# Designing a nanobody against a phasin

The target is a phasin protein, or possibly one domain of it, from the Rhizobium/Agrobacterium group. The site addressed by the nanobody (VHH) is a mostly helical surface with a loop at one edge.

Target sequence: MTEFQDIRIVELSEGESGAAEGPLTTMVLQLSADTPAAWSDAFNETWKGRASVMRRAATACGGTITSACMPYELQSQITEMNKIIAETNAFYRHSVEQAAARQDLELKHLKATLKYD

Starting nanobody: DVQLVESGGGLVQAGGSLRLSCAASGFTFKYYTMYWGRQAPGKGREWVSGILASGSITAYASSVKGRFTISRDNAKNTLYLQMNNLKPEDTALYYCAKSDIDDDGVLEYWGQGTQVTVSS

Here is the predicted structure of the unmutated complex.
């Protein structure tokens, strides 16, 4: 069965980055795959919850992480993002394993109750 | 120093309940994802449950979902595991773990554990 593959940052998206937002610049980081909604939720909650990374907002959605930051901050933001991505991968992997097990059990129960005549 | 001290274990009859606590110190508890794990005699460690820093997102091993509830109180720096409808196969040393990142990837800093024994 298809297993979750760890998500990682692949590159800065030049086409989607660069817009000014006051003194800040919109930075869009391309991820290695589209993020499942649950993965994005976990990343976004973890990022928001850490004081050292709350300085700039960041949002994971649809295969990118978007943040507005000073250009000189980007490398340090990527370093912190990588830590939270690793945590999110680990947390999400457990969630996917549990959801698959529950769904399989629910299908077996449904199959036992169906009538074909 | 990071310290995680589990308590609340003991001997309980099958079908019974226990509530485990994990007192955290030495770090800013509210910033970290926390896990419960367990290790039965002669077996490897098993992940049991996890909870994000805010407490809003939780996950459970399929073997305990519906029976165990993870929670946290960030004001008291304490992690909880409410265990209901306990079964003999839940007998294990239960430990809490702090999720963290280092050069080797995701590390778990874990406590000494508290023993839960479920009699049939």
């Amino acid at each position: 069965m298809t297993e979750f593959q760890d998500i990682r940052i692949v590159e800065l998206s030049e086409g989607e980055s660069g817009a000014a937002e006051g003194p800040l610049t919109t930075m869009v980081l391309q991820l290695s795959a589209d993020t499942p909604a649950a993965w994005s939720d976990a990343f976004n909650e973890t990022w928001k919850g850490r004081a050292s990374v709350m300085r700039r907002a960041a949002t994971a959605c649809g295969g990118t992480i978007t943040s507005a930051c000073m250009p000189y901050e980007l490398q340090s933001q990527i370093t912190e993002m990588n830590k939270i991505i690793a945590e999110t991968n680990a947390f999400y992997r457990h969630s996917v394993e549990q959801a698959a097990a529950r769904q399989d059990l629910e299908l077996k129960h449904l199959k036992a109750t169906l009538k074909y005549d | 120093d990071v310290q995680l001290v589990e308590s609340g274990g003991g001997l309980v009859q099958a079908g019974g309940s226990l509530r485990l606590s994990c007192a955290a110190s030495g770090f800013t508890f509210k910033y970290y994802t926390m896990y419960w794990g367990r290790q039965a005699p002669g077996k490897g460690r098993e992940w049991v449950s996890g909870i994000l820093a805010s407490g809003s997102i939780t996950a459970y091993a399929s073997s305990v979902k519906g029976r165990f509830t993870i929670s946290r109180d960030n004001a008291k720096n304490t992690l909880y595991l409410q265990m209901n409808n306990l079964k003999p196969e839940d007998t294990a040393l239960y430990y809490c773990a702090k999720s963290d990142i280092d050069d080797d990837g995701v590390l778990e800093y874990w406590g000494q554990g508290t023993q839960v024994t479920v009699s049939s």

Residues are numbered sequentially along each chain, not by an antibody scheme. Every structure and binding effect here comes from computation rather than experiment.

At the start, target F91 is surrounded by the binder's T33 and Y35 from CDR1 and L52, I57 and A59 from CDR2. Binder Y31 meets the target loop at R50, CDR3 rests on target K83 and A86, and framework W47 lies against target H94. Each design is compared with its parent, the best design so far.

## Design 1: I51E/S54N/D100G

I51E/S54N in CDR2, with D100G in CDR3, gives a large predicted loss. The original residues only graze target F91, E45 and E87, respectively, and the variant has no reliable modelled placement. Such light contacts do not explain the loss, though a charge at the usually inward-facing position 51 may disturb CDR2.

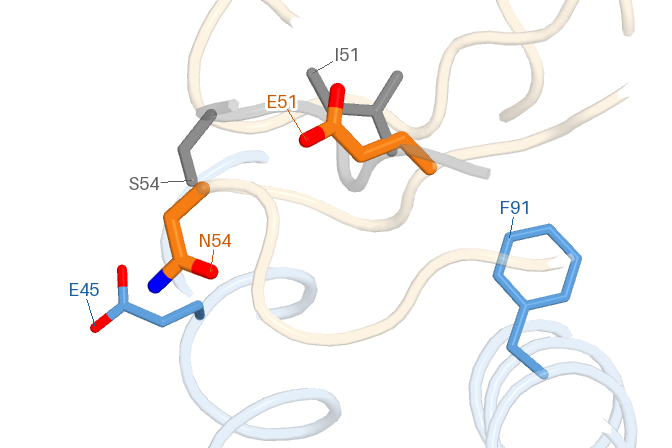
S54N and I51E near target E45 and F91, with old side chains gray, new ones orange and target residues blue. The close-ups each come from a single predicted structure, whose polar contacts are dashed; the text follows the consensus of the predictions, so the two can differ.

## Design 2: L52F/T58S

The CDR2 pair L52F/T58S is strongly disfavored by the calculation. In the parent, L52 sits against target A42 and F91, while T58 only brushes that ring. No convincing complex emerges, perhaps because phenylalanine is too bulky for the space leucine fills.

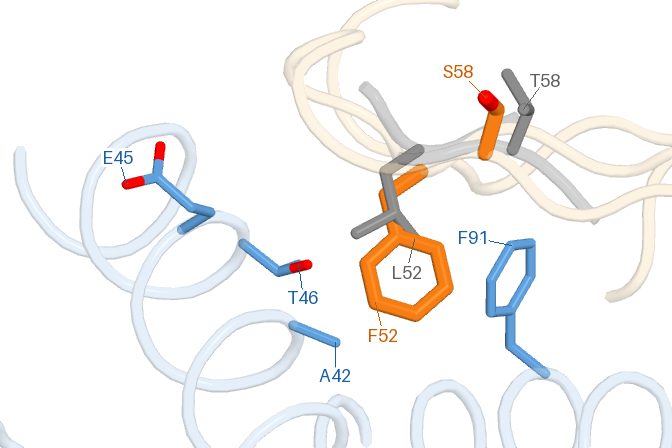
L52F and T58S with target A42, E45, T46 and F91.

## Design 3: A53G/S54G

With A53G/S54G in CDR2, predicted binding is essentially unchanged. A53 has no lasting contact and S54 skims target E45, whereas the new G54 hydrogen-bonds to it through the backbone. Binder T33 also gains hydrogen bonding to target E87. The flexibility of glycine may offset these additions, and the parent stays.

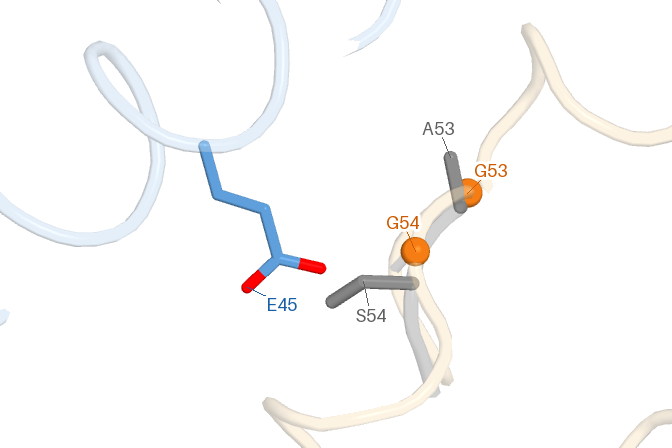
S54G and A53G beside target E45.

## Design 4: T33V/T58K

T33V in CDR1 and T58K in CDR2 are together predicted to diminish binding. Valine keeps threonine's contact with target F91 and adds target E87, while position 58 remains marginal. Binder Y35, however, loses its packing on target F91, which may outweigh the new contacts.

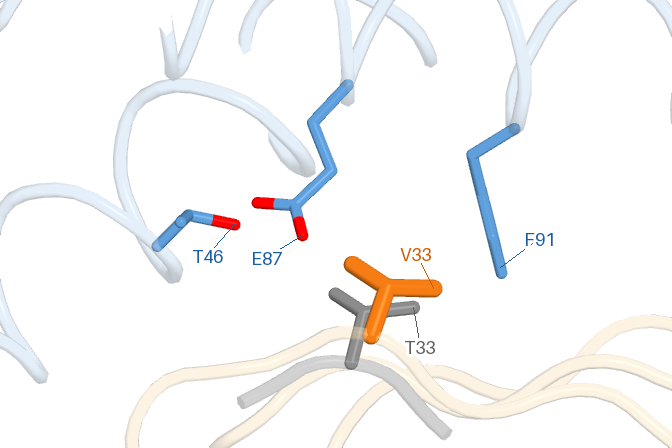
T33V among target T46, E87 and F91.

## Design 5: Y31N/T33L

After Y31N/T33L in CDR1, the modelled interface deteriorates sharply. The parent's Y31 holds target R50 by packing and a backbone hydrogen bond, and its T33 touches target F91. The variant cannot be placed with confidence. Leucine branches farther from the backbone than threonine and may fit poorly here.

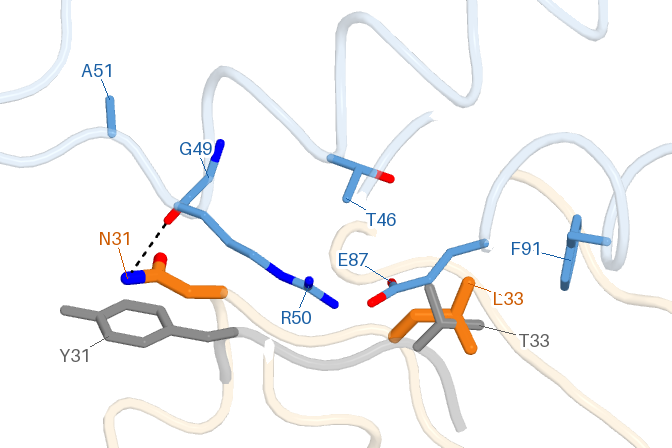
Y31N and T33L with target R50, E87, F91 and nearby residues.

## Design 6: Y31N/S56K

Y31N/S56K is about neutral in the calculation and is not kept. N31 gives up tyrosine's packing on target R50 but retains the backbone hydrogen bond. In CDR2, K56 turns a faint contact with target E45 into a salt bridge. Since Y31N is tolerated here, T33L is the likelier problem in design 5, although the lysine could be masking a cost.

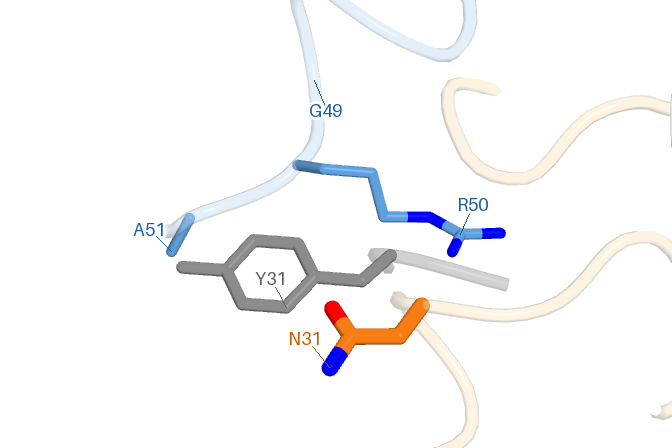
Y31N beside target G49, R50 and A51.

## Design 7: Y31Q/T33R/L52Y

Y31Q/T33R/L52Y brings a steep predicted loss. It alters the CDR1 contact with target R50 and both the CDR1 and CDR2 packing on target F91, leaving no credible binding geometry. Arginine and tyrosine plausibly crowd a ring previously flanked by compact side chains.

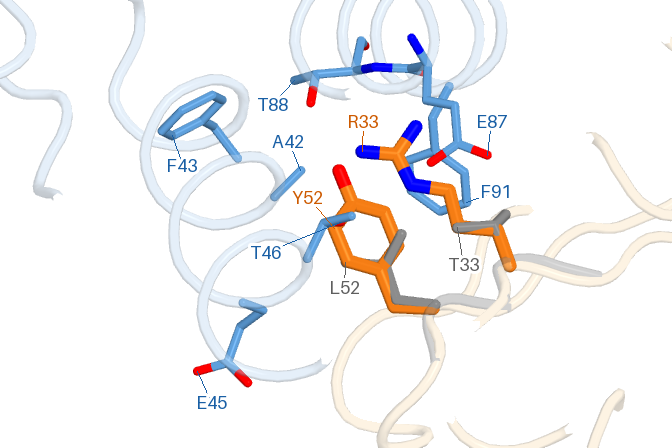
T33R and L52Y, laid onto the parent's pose, near target A42, E45, E87 and F91.

## Design 8: Y31I/L52W

Y31I/L52W is predicted to diminish binding greatly. The tyrosine on target R50 and the leucine on target A42 and F91 are replaced, and the binder's position becomes uncertain. As in designs 2 and 7, an aromatic residue at 52 is a suspect, though it never appears alone.

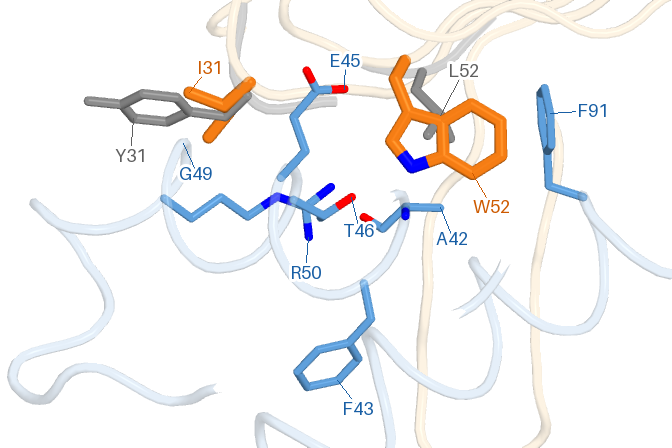
L52W and Y31I with target A42, E45, R50 and F91.

## Design 9: G50F/T58Y

With G50F/T58Y in CDR2, the modelled interface deteriorates severely. Both original residues lie at the fringe of target F91, and the variant yields no trustworthy complex. Glycine may leave room for the target's ring that phenylalanine would take away.

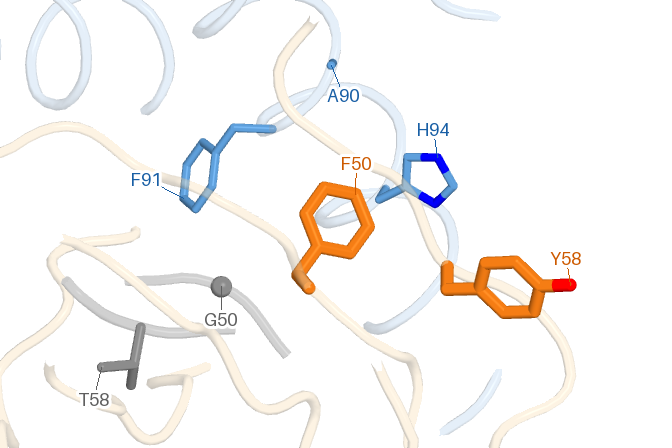
G50F and T58Y near target A90, F91 and H94.

## Design 10: T33I/I101V/E108Y

T33I in CDR1, with I101V/E108Y in CDR3, gives a predicted gain. I33 keeps the contact with target F91 and adds target E87. V101 retains target K83 and A86 and also reaches E87. Y108 lightly touches target A90 and H94, where glutamate had no stable partner. Elsewhere, framework K65 no longer sits near the like charge of target R102.

Better nonpolar coverage of the helix is a reasonable explanation, but V33 made similar contacts in design 4, and no single change can take the credit. This design becomes the parent.

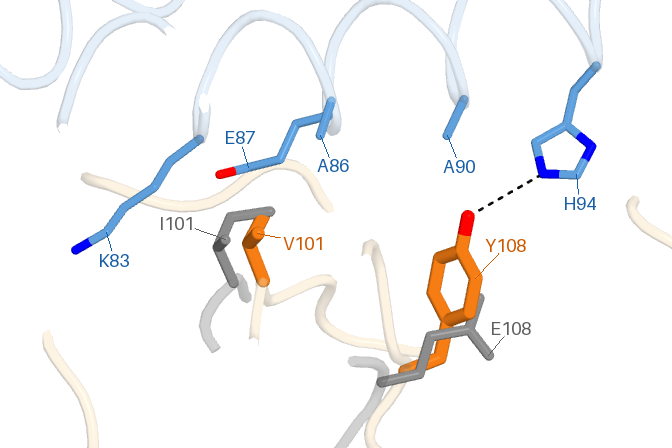
I101V and E108Y along target K83, A86, E87, A90 and H94.

## Design 11: L52I/T58A/S99G

L52I/T58A/S99G is disfavored by the calculation. In CDR2, I52 still meets target E45 and F91 but misses A42, and position 58 stays peripheral. In CDR3, G99 drops serine's slight contact with target E87, while V101 loses target K83. Leucine's exact shape may matter, or glycine may loosen CDR3.

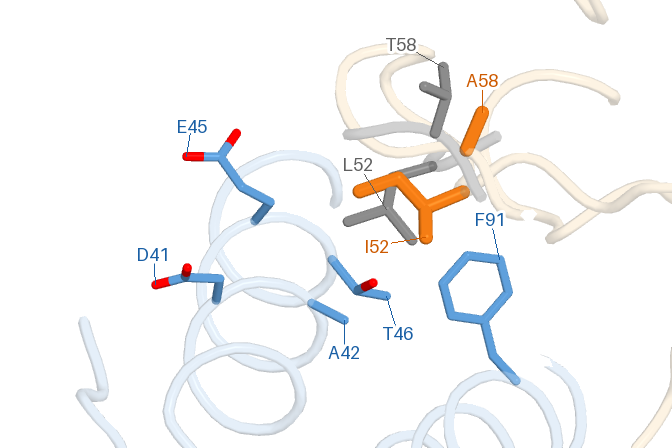
L52I and T58A with target A42, E45, F91 and their neighbors.

## Design 12: I33E/I51N/L52Y

For I33E/I51N/L52Y, the predicted loss is large. The parent's I33 lies on target E87 and F91, so glutamate would put one acid beside another. In CDR2, position 51 turns polar and 52 again turns aromatic. Without a dependable model of the complex, any of these could be responsible.

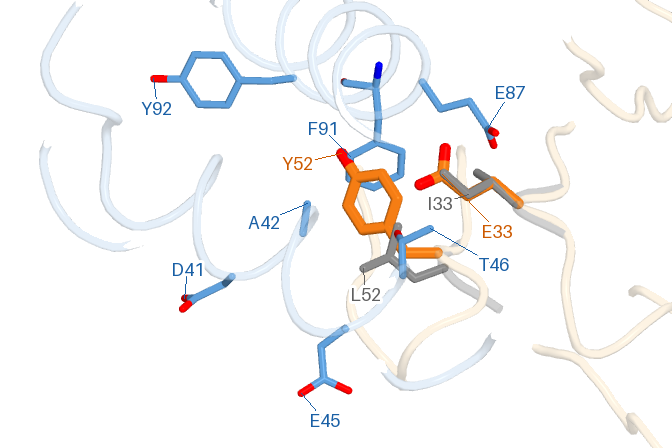
L52Y and I33E, superimposed on the parent's pose, near target A42, E45, E87 and F91.

## Design 13: Y31E/Y32D

The CDR1 pair Y31E/Y32D is predicted to boost binding. Where Y32 hardly reaches target R50, D32 forms a salt bridge with it. E31 preserves the packing and backbone hydrogen bond to that arginine, and trades tyrosine's contacts with target S52 and V53 for packing on target A51 and a hydrogen bond to its backbone. Acidic side chains appear to suit this positively charged loop, and both changes are carried forward.

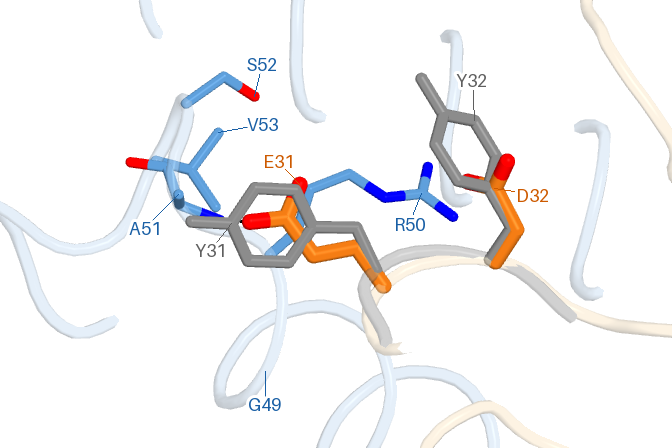
Y31E and Y32D beside target G49, R50, A51, S52 and V53.

## Design 14: I57T/T58K

I57T/T58K in CDR2 leaves predicted binding about level, so the parent is retained. T57 keeps target F91 but releases target D41, and K58 has no persistent contact. Binder V106 also slips off target A90. These outer contacts seem dispensable while the ring stays covered.

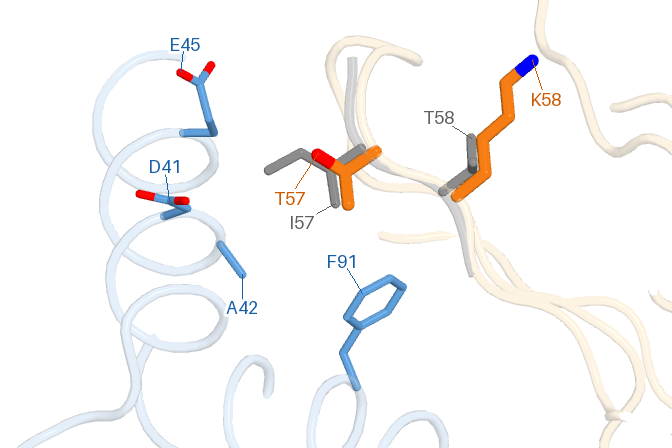
I57T and T58K near target D41, A42, E45 and F91.

## Design 15: L52E/S54R

Under L52E/S54R in CDR2, the modelled interface deteriorates. R54 reaches farther than serine, forming a salt bridge with target E45 and touching target K48 and G49. E52, however, abandons leucine's packing on target A42 and F91 and brings a negative charge close to target E45. The new salt bridge apparently cannot pay for that.

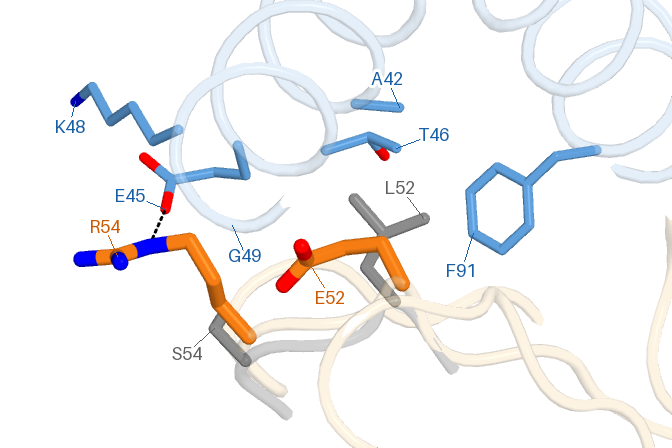
L52E and S54R with target A42, E45, K48, G49 and F91.

## Design 16: T58K/V101I/V106A

T58K/V101I/V106A results in a predicted loss. K58 remains at the margin, and in CDR3, I101 touches the same target residues as valine. A106 no longer reaches target A86 and A90. Binder S99 also loses the hydrogen bond it makes to target E87 in the parent, and binder D32 comes close to that acid. Weaker CDR3 support is a plausible cause.

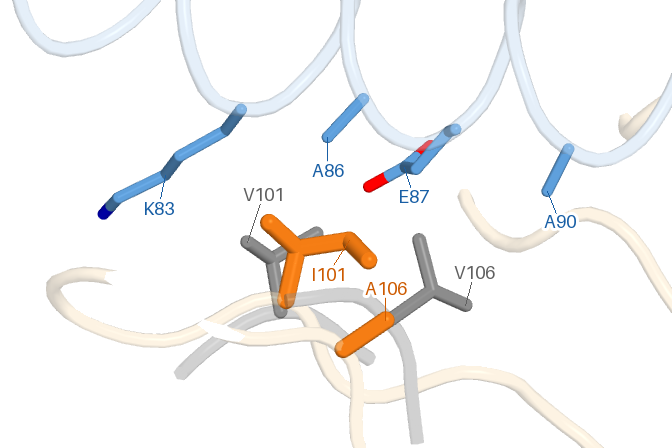
V101I and V106A along target K83, A86, E87 and A90.

## Design 17: A53L/S56A

With A53L/S56A in CDR2, the modelled interface improves. Unlike alanine, which has no regular partner, L53 settles against target T46 and G49 and makes a backbone hydrogen bond to target E45. Position 56 only skims that glutamate before and after. The contacts point to leucine covering the open surface over a helical glycine, although the changes are not tested separately. Both pass into the new parent.

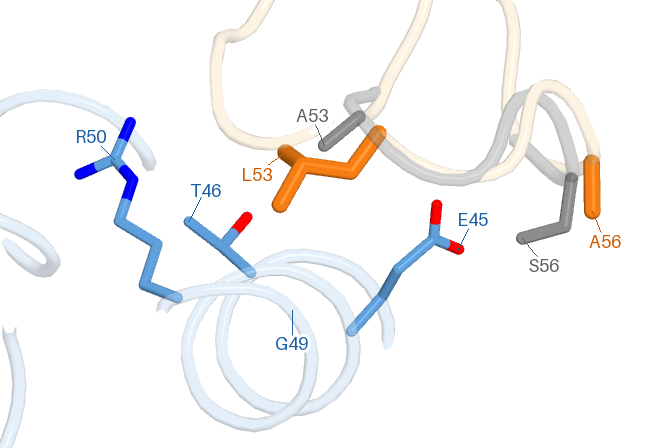
A53L and S56A beside target E45, T46, G49 and R50.

## Design 18: L53Y/V106A

L53Y/V106A is heavily disfavored by the calculation. It replaces the CDR2 leucine on target T46 and G49 and shortens the CDR3 valine on target A86, and no well-defined complex results. Design 16 still has a defined interface with V106A, which suggests that the bulky tyrosine adds a problem of its own.

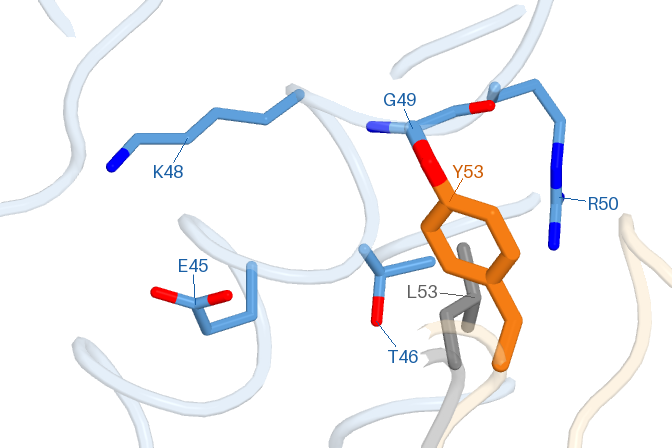
L53Y with target E45, T46, K48, G49 and R50.

## Design 19: Y35N/I51P

Y35N/I51P is predicted to diminish binding drastically. CDR1 loses the aromatic ring that meets target F91, while proline may distort the CDR2 backbone at a position with little direct contact. The variant has no reliable placement, so both explanations remain tentative.

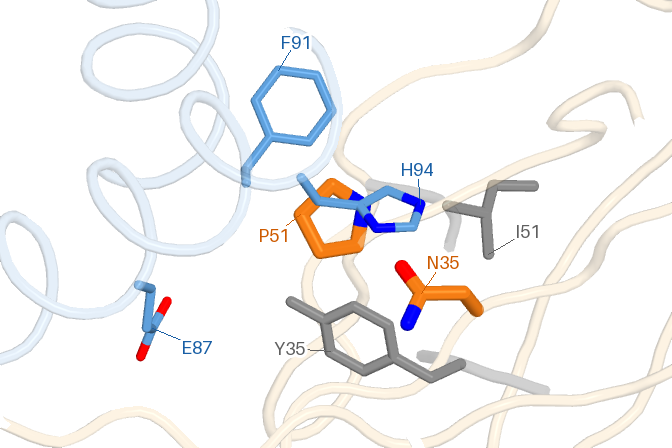
Y35N and I51P near target E87, F91 and H94.

## The final design: Y31E/Y32D/T33I/A53L/S56A/I101V/E108Y

The best overall is design 17, which also carries the changes of designs 10 and 13. It shows a large predicted gain over the start, and its interface is modelled with confidence.

Final nanobody: DVQLVESGGGLVQAGGSLRLSCAASGFTFKEDIMYWGRQAPGKGREWVSGILLSGAITAYASSVKGRFTISRDNAKNTLYLQMNNLKPEDTALYYCAKSDVDDDGVLYYWGQGTQVTVSS

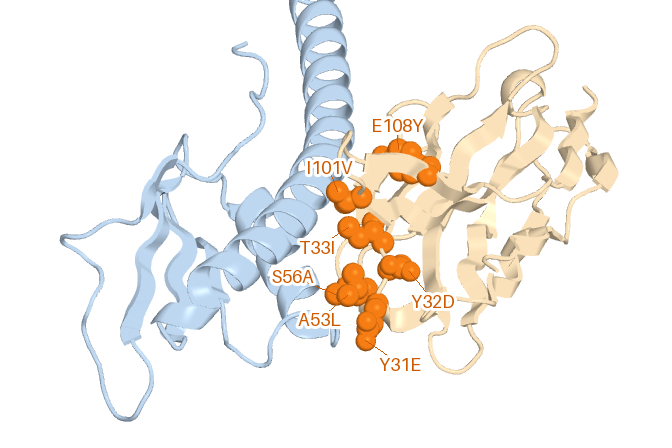
The whole final complex, with the target pale blue, the binder pale orange and side chains that differ from the start as orange spheres.

## What this target wants from a binder

The predictions favor a snug, mostly nonpolar enclosure of target F91 by binder I33, Y35, L52, I57 and A59, with threonine tolerated at 57. Leucine looks especially important at 52, since every design replacing it is disfavored, though always alongside other changes.

Around this center, the calculations favor acidic residues at binder 31 and 32 facing the target's R50 loop, and leucine at 53 over target T46 and G49. In CDR3, V101 and V106 cover the helix around target A86. Binder S54, S99 and S62 add hydrogen bonds to target E45, E87 and Q98, respectively, and framework W47 rests on target H94 and Q98.

The disfavored combinations argue against aromatic bulk at binder 50, 52 or 53, an acid at 52, leucine or a charge at 33, polar residues or proline at 51, and smaller side chains at 35 or 106. Neither design with a salt bridge to target E45 brings a predicted gain. The predictions instead favor extending the edges of the interface while leaving the packing on target F91 intact.